# Shaping a nanobody against Streptococcus Asp3

The target is the accessory Sec system protein Asp3 from Streptococcus.

Target sequence: MKIQKHKEIYWGELRGASISKTRKDFTYLYGSTIIFHSPDQVYFENKLIASGQTIHEWSSSWNYQGDRQVPSLPLLKRGRSYSLTRDMTSYPSESVFLKLIFFDRYNREVSNHVERSDKMTFTYPEEAYSYKVQLLSAGVESFEFHCLRIEEILEESNG

Starting nanobody, numbered sequentially: QVQLVESGGGLAKPGGSLRLSCVATGTISRIYIMGWYRQAPGKDRELVAEIKDDGSTRYADSVKGRFTISRDDAKNAVYLQMSDLKSEDTAVYYCNILFEPPSDSPGKIADYWGQGTRVTVSS

Folding the sequences together gives this model.
């Protein structure tokens, strides 16, 4: 059942969010229609969402003192390389981009990456302690979302 | 306010070459992705090529080996060198940038499009 080389990351739940307890994954809800057909099939629509607006965010961090939610993103190894793939279809096509943000031990941003295609590669920075993944509008009207996948990239032989 | 100024389109014969240029003017903190898209009459707009701030590129299969994208960060410019042009390359070509505007909205990203420049390839 569980995949050994990668983890599928689903949209997650909307209910039970607590503003006062923990940092949680969040969804932009103002004027949006969101339909959960299943955990791996989520329809989002907002024809008035501004370009550049964050639509959804996943976090690798966990606040022990707040909600007892497991972080939605997997733990990654510093210095290792990964691919991040999204399984979704947007209208217009490629109208949702990904942003990957790394934070140091003091929760300060150390770097970020932006990707318009369905796949990006990255190296987990040596100074990073947590990361976030965001979906952002590039003029999107609607999309169907299934999951993100994160896989470690195996080294090619170099000699 | 950021503006995109496109140039270099026009008429070419099959097998010919054109070079498209796009310069972003205004105050910009960081340009993540610069790219070229095209739209032929009656068709959806499609990616032609893009180049990220780390230098990595992505091309549509139909233009691989014939088109080369490049960027000049000192000028905030992106270029598309088109070679071995074919009639199916006839379209309006649009410049696109994903960038971080300066200042008071850290982490905000803007997605701007040029007005388009026409490329016609005819025998």
């Amino acid at each position: 059942m569980k995949i050994q080389k990668h983890k599928e990351i689903y949209w997650g739940e909307l209910r039970g969010a607590s503003i006062s307890k923990t940092r949680k994954d969040f969804t932009y809800l103002y004027g949006s229609t969101i339909i959960f057909h299943s955990p791996d099939q989520v329809y989002f629509e907002n024809k008035l969402i501004a370009s550049g607006q964050t639509i959804h965010e996943w976090s690798s961090s966990w606040n022990y003192q707040g909600d007892r939610q497991v972080p939605s993103l997997p733990l990654l190894k510093r210095g290792r390389s990964y691919s991040l793939t999204r399984d979704m279809t947007s209208y217009p096509s490629e109208s949702v981009f990904l942003k990957l943000i790394f934070f140091d031990r003091y929760n300060r941003e150390v770097s970020n990456h932006v990707e318009r295609s369905d796949k990006m590669t990255f190296t987990y920075p040596e100074e990073a302690y947590s990361y976030k993944v965001q979906l952002l509008s590039a003029g999107v009207e609607s999309f169907e979302f299934h999951c993100l996948r994160i896989e470690e990239i195996l080294e090619e032989s170099n000699g | 306010q950021v503006q995109l100024v496109e140039s270099g389109g026009g008429l070419a014969k099959p097998g010919g070459s054109l070079r498209l240029s796009c310069v972003a003017t205004g105050t910009i903190s960081r340009i993540y992705i610069m790219g070229w898209y095209r739209q032929a009459p009656g068709k959806d707009r499609e990616l032609v090529a893009e180049i990220k701030d780390d230098g990595s590129t992505r091309y549509a299969d139909s233009v691989k080996g014939r088109f080369t994208i490049s960027r000049d960060d000192a000028k905030n410019a992106v270029y598309l060198q088109m070679s071995d042009l074919k009639s199916e390359d006839t379209a309006v070509y649009y410049c696109n940038i994903l960038f971080e505007p300066p200042s008071d909205s850290p982490g905000k990203i803007a997605d701007y499009w040029g007005q388009g420049t026409r490329v016609t390839v005819s025998s």

All structures and binding effects described here come from computation, not measurement.

## CDR1, CDR2 and the strand from target N112 to E115

The first step makes two mutations in the nanobody, Y32T and L98I. In CDR1, Y32 hydrogen-bonds to target N112 and rests on V114, while L98 in CDR3 lies against target F97 and R116. The result is a large predicted loss, so the starting design remains the reference, the best so far. T32 keeps only V114, I98 keeps only F97, and binder R30 also lets go of N112. New contacts elsewhere apparently fail to compensate, though neither mutation can be blamed alone.

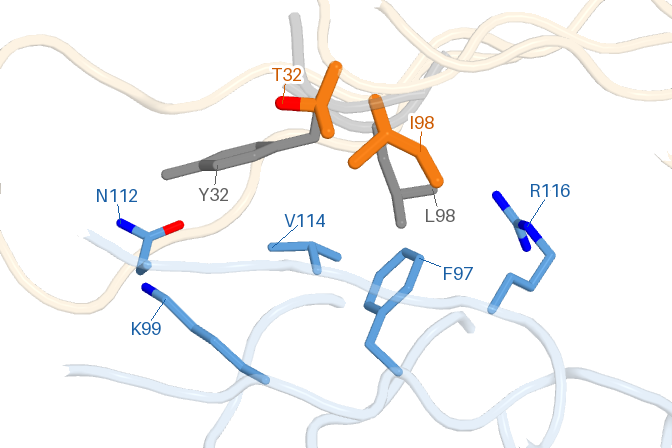
Y32T and L98I near target F97, N112, V114 and R116, with old side chains gray, new ones orange and target residues blue. These views use one predicted model apiece and draw its polar contacts as dashes; the discussion ignores those that don't recur across predictions.

Next comes K52S, at a CDR2 lysine that forms a salt bridge with target E115. The calculation strongly disfavors it, and finds no reliable placement for the nanobody. Serine is short and neutral, so the missing charge pair is the likely cause.

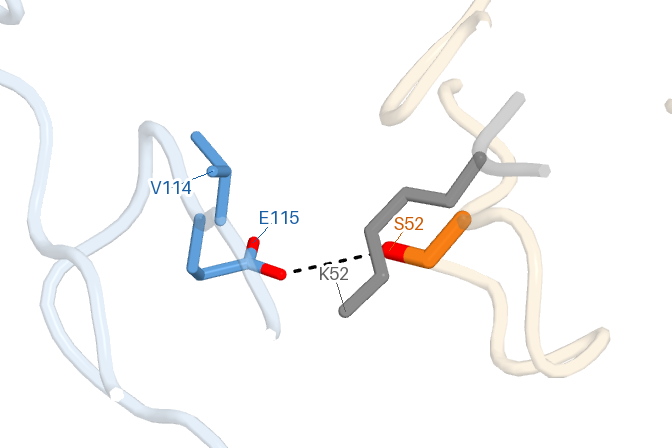
K52S beside target V114 and E115.

R30I and K52G together replace that same lysine and the CDR1 arginine that hydrogen-bonds to the backbone and side chain of target N112. This pair is predicted to impair binding severely. Again no convincing complex forms. Losing the lysine may be enough to explain that, leaving the effect of R30I unknown.

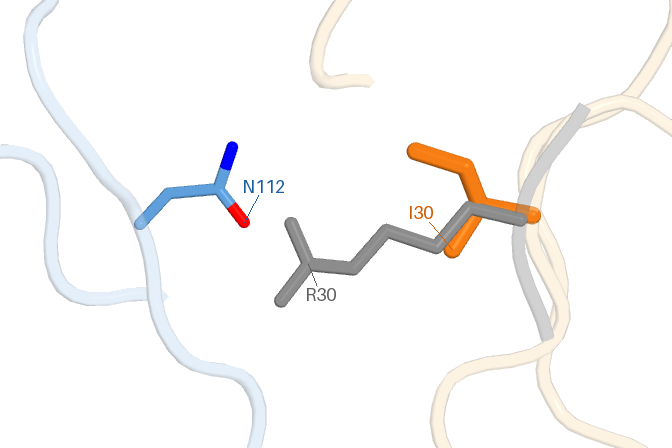
R30I near target N112, with the variant overlaid on the reference pose.

## CDR3 and the surface around target G52 and F97

K108D and I109L alter neighbors in CDR3. K108 has no lasting contact with the target, while I109 leans on target F97 and K99. The calculation favors the pair, and both mutations enter the reference.

Both new residues make backbone hydrogen bonds with target G52. D108 also bonds to the backbone and side chain of target T54, and L109 nestles against F97, V114 and L136. Elsewhere, target R116 switches its salt bridge from binder D111 to E50, and D111 gains a hydrogen bond to target S51. Polar anchoring beside a hydrophobic contact plausibly explains the gain, but the credit belongs to the pair.

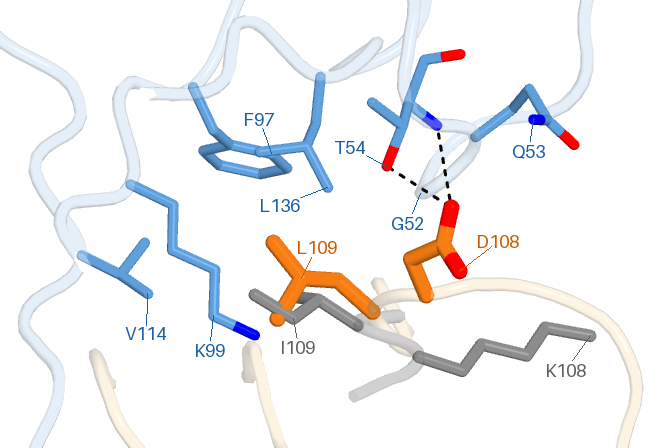
K108D and I109L among target G52, T54, F97, K99, V114 and L136.

The following step combines I33L, at a CDR1 residue touching target V114, with L109N, at the leucine lying on F97, V114 and L136. The variant badly underperforms the reference in silico and has no dependable binding geometry. A polar amide probably suits that hydrophobic patch poorly, although this step does not separate the mutations.

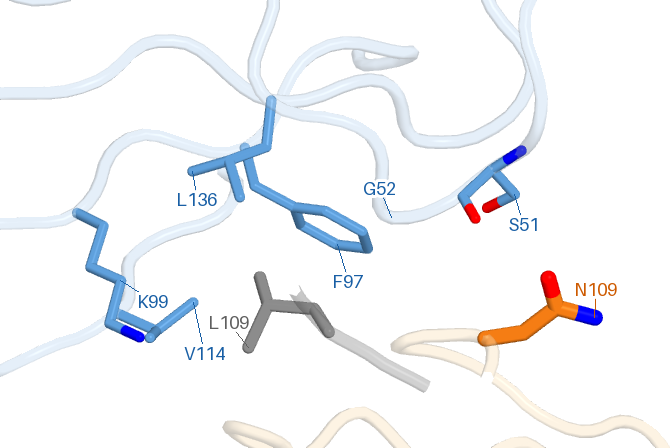
L109N overlaid on the reference pose, near target G52, F97, V114 and L136.

D111G removes a CDR3 side chain that hydrogen-bonds to target S51 and touches F97. It brings a predicted loss. G111 makes no consistent contact, and the nanobody docks differently, suggesting that the aspartate helps position the loop.

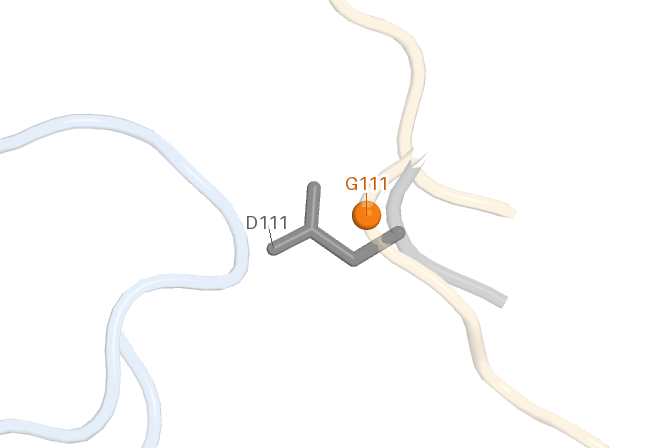
D111G, with the previous binder superimposed on the new pose.

L98V shortens the CDR3 side chain that now sits against target F97 and V114. It is predicted to improve binding, and V98 joins the reference. Valine touches only F97, and target R116 returns its salt bridge from binder E50 to D111. The smaller residue may let its neighbors settle more comfortably.

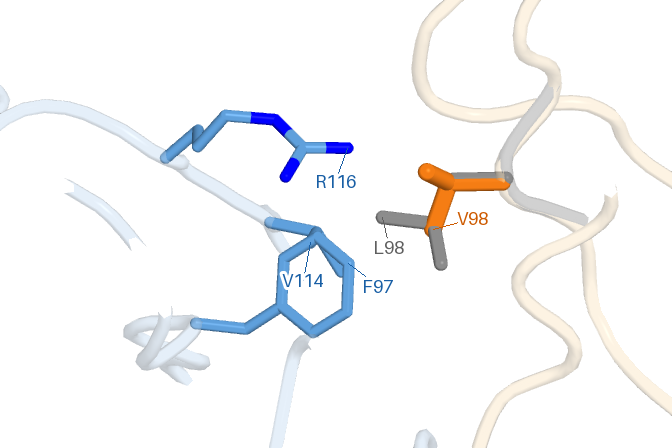
L98V beside target F97, V114 and R116.

D108Q and D111S exchange two CDR3 aspartates for neutral residues. D108 holds target G52 and T54, while D111 engages S51, F97 and R116. A large predicted loss follows, with no well-defined complex. Disturbing both polar anchors at once may leave the loop without enough support.

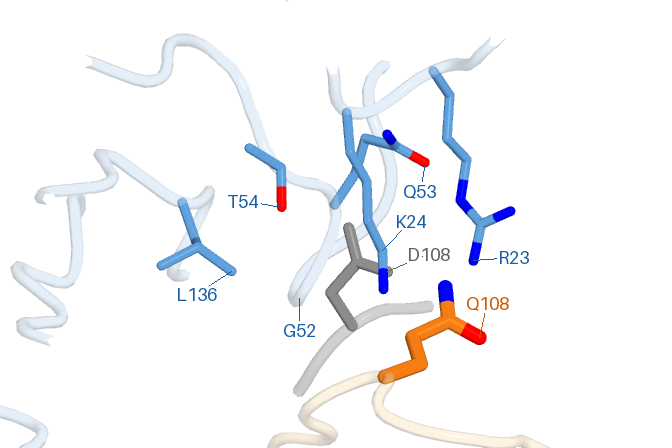
D108Q overlaid on the reference pose, near target K24, G52, Q53 and T54.

Another step pairs I33L with D108N. Here I33 contacts target V114 and E115, and D108 bonds to G52 and T54. Predicted binding is essentially unchanged, so the reference stays. L33 rests on target F97 and V114, N108 preserves the T54 hydrogen bonds, and target R116 again trades binder D111 for E50. Hydrogen bonding thus seems more important than charge at position 108. The tolerance of L33 here also points to L109N as the likelier cause of the loss in their earlier pairing.

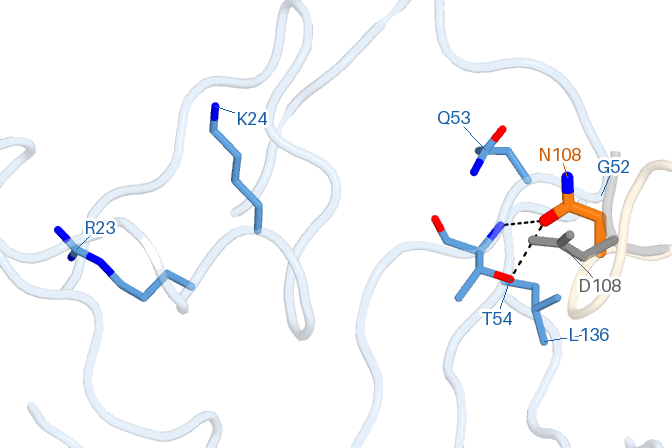
D108N next to target G52, Q53 and T54.

## Contacts across the three CDRs

R30K swaps one positive residue for another where CDR1 hydrogen-bonds to target N112. The calculation is about neutral, and the reference keeps R30. Lysine only grazes N112, which suggests that the arginine's hydrogen bonds contribute little.

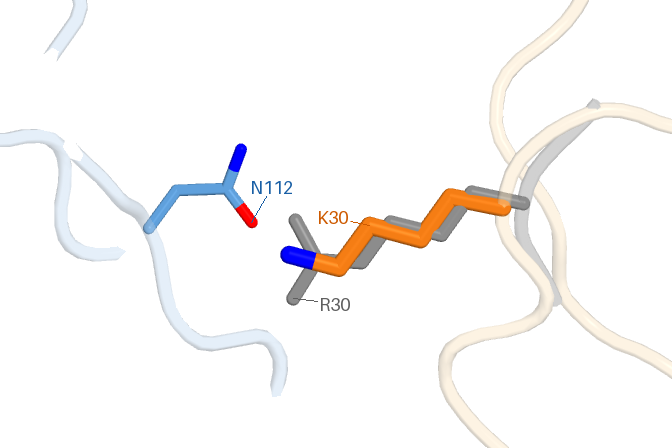
R30K beside target N112.

In CDR3, V98A trims the valine on target F97, while G107R adds a long side chain to a glycine that just brushes target G52. The combination is strongly disfavored by the calculation, and no trustworthy pose emerges. Alanine may be too small to cover F97, arginine may crowd the loop, or both.

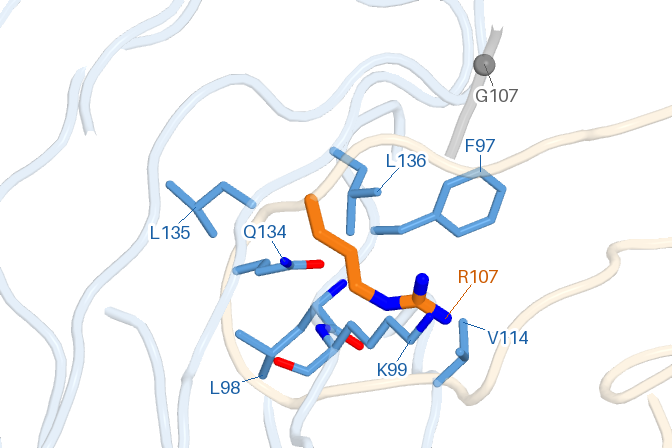
G107R overlaid on the reference pose, near target F97, K99, Q134 and L136.

R58K changes the CDR2 arginine that pairs with target E94 and lies against S117. The predicted loss is large. Lysine keeps the salt bridge but gives up S117, so charge alone appears insufficient. Arginine's broad, flat tip may fit better, though this small contact change hardly explains so big an effect.

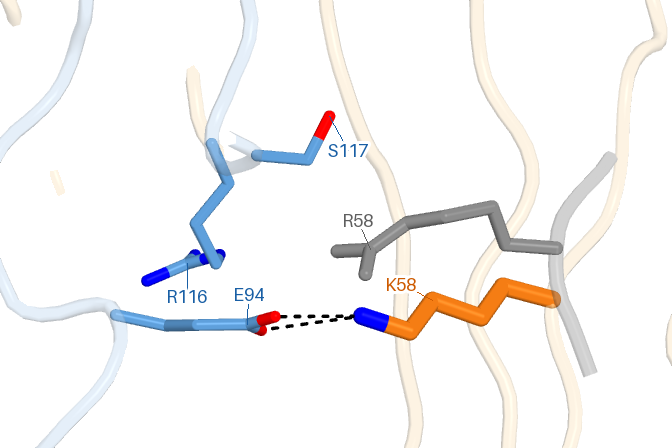
R58K with target E94, R116 and S117.

## Around target F97 and R116

D111N turns an acid into its amide at the position that meets target S51, F97 and R116. It is predicted to impair binding sharply, leaving no credible docking arrangement. Losing the negative charge near R116 is a plausible reason. Yet variants that keep D111 have fared well without that salt bridge, so it is probably not the whole story.

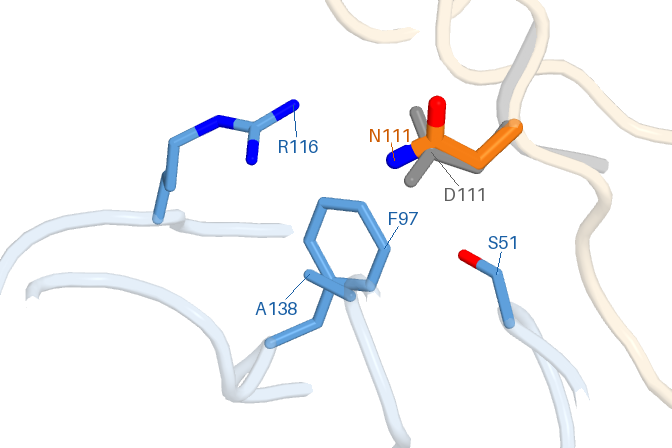
D111N overlaid on the reference pose, near target S51, F97, R116 and A138.

D111Y puts an aromatic ring in place of the same aspartate, the partner of target S51, F97 and R116. The variant underperforms in silico. Tyrosine retains S51 and F97 and adds hydrogen bonds to the backbone of target A138 and G139, but it cannot form a salt bridge. These added contacts apparently do not replace a compact, charged side chain.

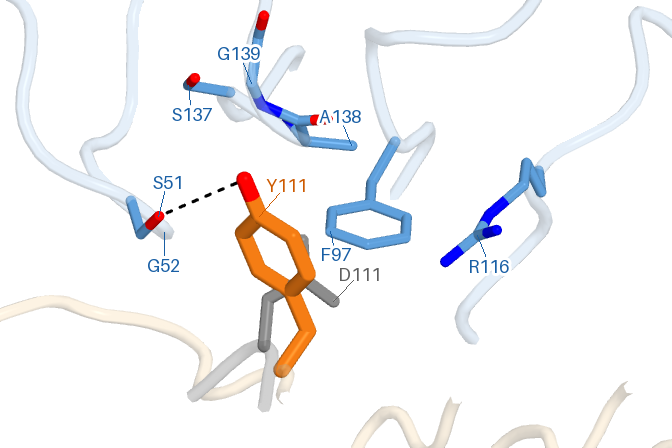
D111Y among target S51, F97, R116, A138 and G139.

E50I replaces a CDR2 glutamate close to the like-charged target E115, and its companion V98T adds a hydroxyl where valine meets target F97. The calculation heavily disfavors the pair, and the nanobody's placement becomes uncertain. Threonine may be too polar for F97, or E50 may be useful despite its acidic neighbor. The two effects cannot be separated.

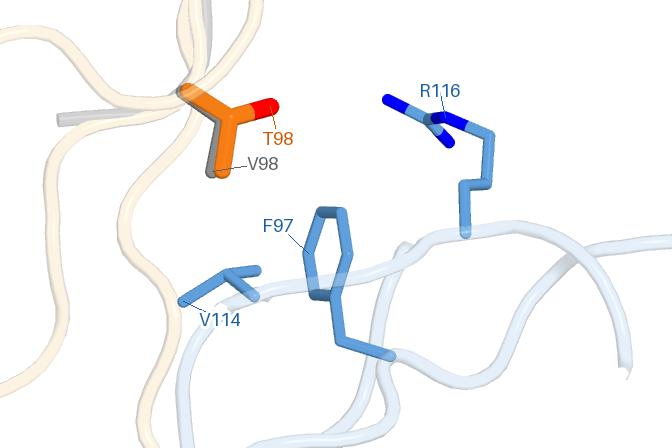
V98T overlaid on the reference pose, near target F97, V114 and R116.

## The assembled interface

The best design carries L98V, K108D and I109L, all in CDR3. It shows a large predicted gain over the start, and its interface is modelled with confidence.

Final sequence: QVQLVESGGGLAKPGGSLRLSCVATGTISRIYIMGWYRQAPGKDRELVAEIKDDGSTRYADSVKGRFTISRDDAKNAVYLQMSDLKSEDTAVYYCNIVFEPPSDSPGDLADYWGQGTRVTVSS

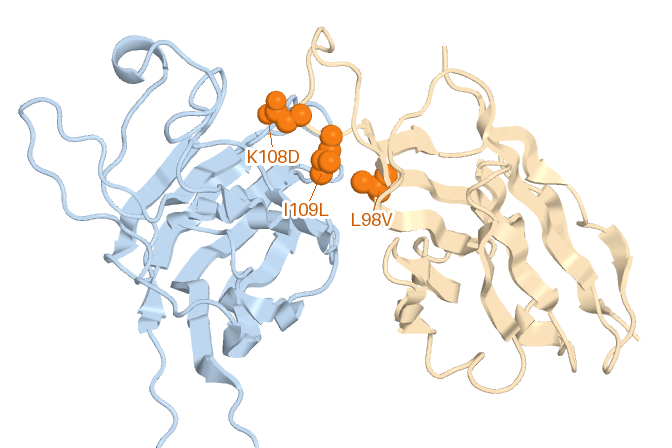
The final complex, with the target pale blue, the binder pale orange and side chains that differ from the start as orange spheres.

## What Asp3 wants from a binder

The predictions favor a hydrophobic center held in place by polar contacts. Binder V98 and L109 cover target F97, with L109 reaching V114 and L136 and with Y32 and I33 also resting on V114. Valine is preferred to leucine at 98. Beside this patch, binder position 108 suits a short hydrogen-bonding residue for target T54, either aspartate or apparently asparagine. At 111, facing target S51 and R116, aspartate beats every replacement tried.

In CDR2, the calculations favor lysine at 52 opposite target E115, and specifically arginine at 58 opposite E94 and S117. Binder position 30 accepts either arginine or lysine. Binder Y37 and N96 also hydrogen-bond to target R116, but their importance is untested.

The predictions argue against removing the charge at 52 or 111, and against assuming that lysine can stand in for R58. More tentatively, because the evidence comes from paired mutations, they discourage shrinking Y32, adding bulk at 107, placing alanine at 98, or putting polar side chains at 98 or 109.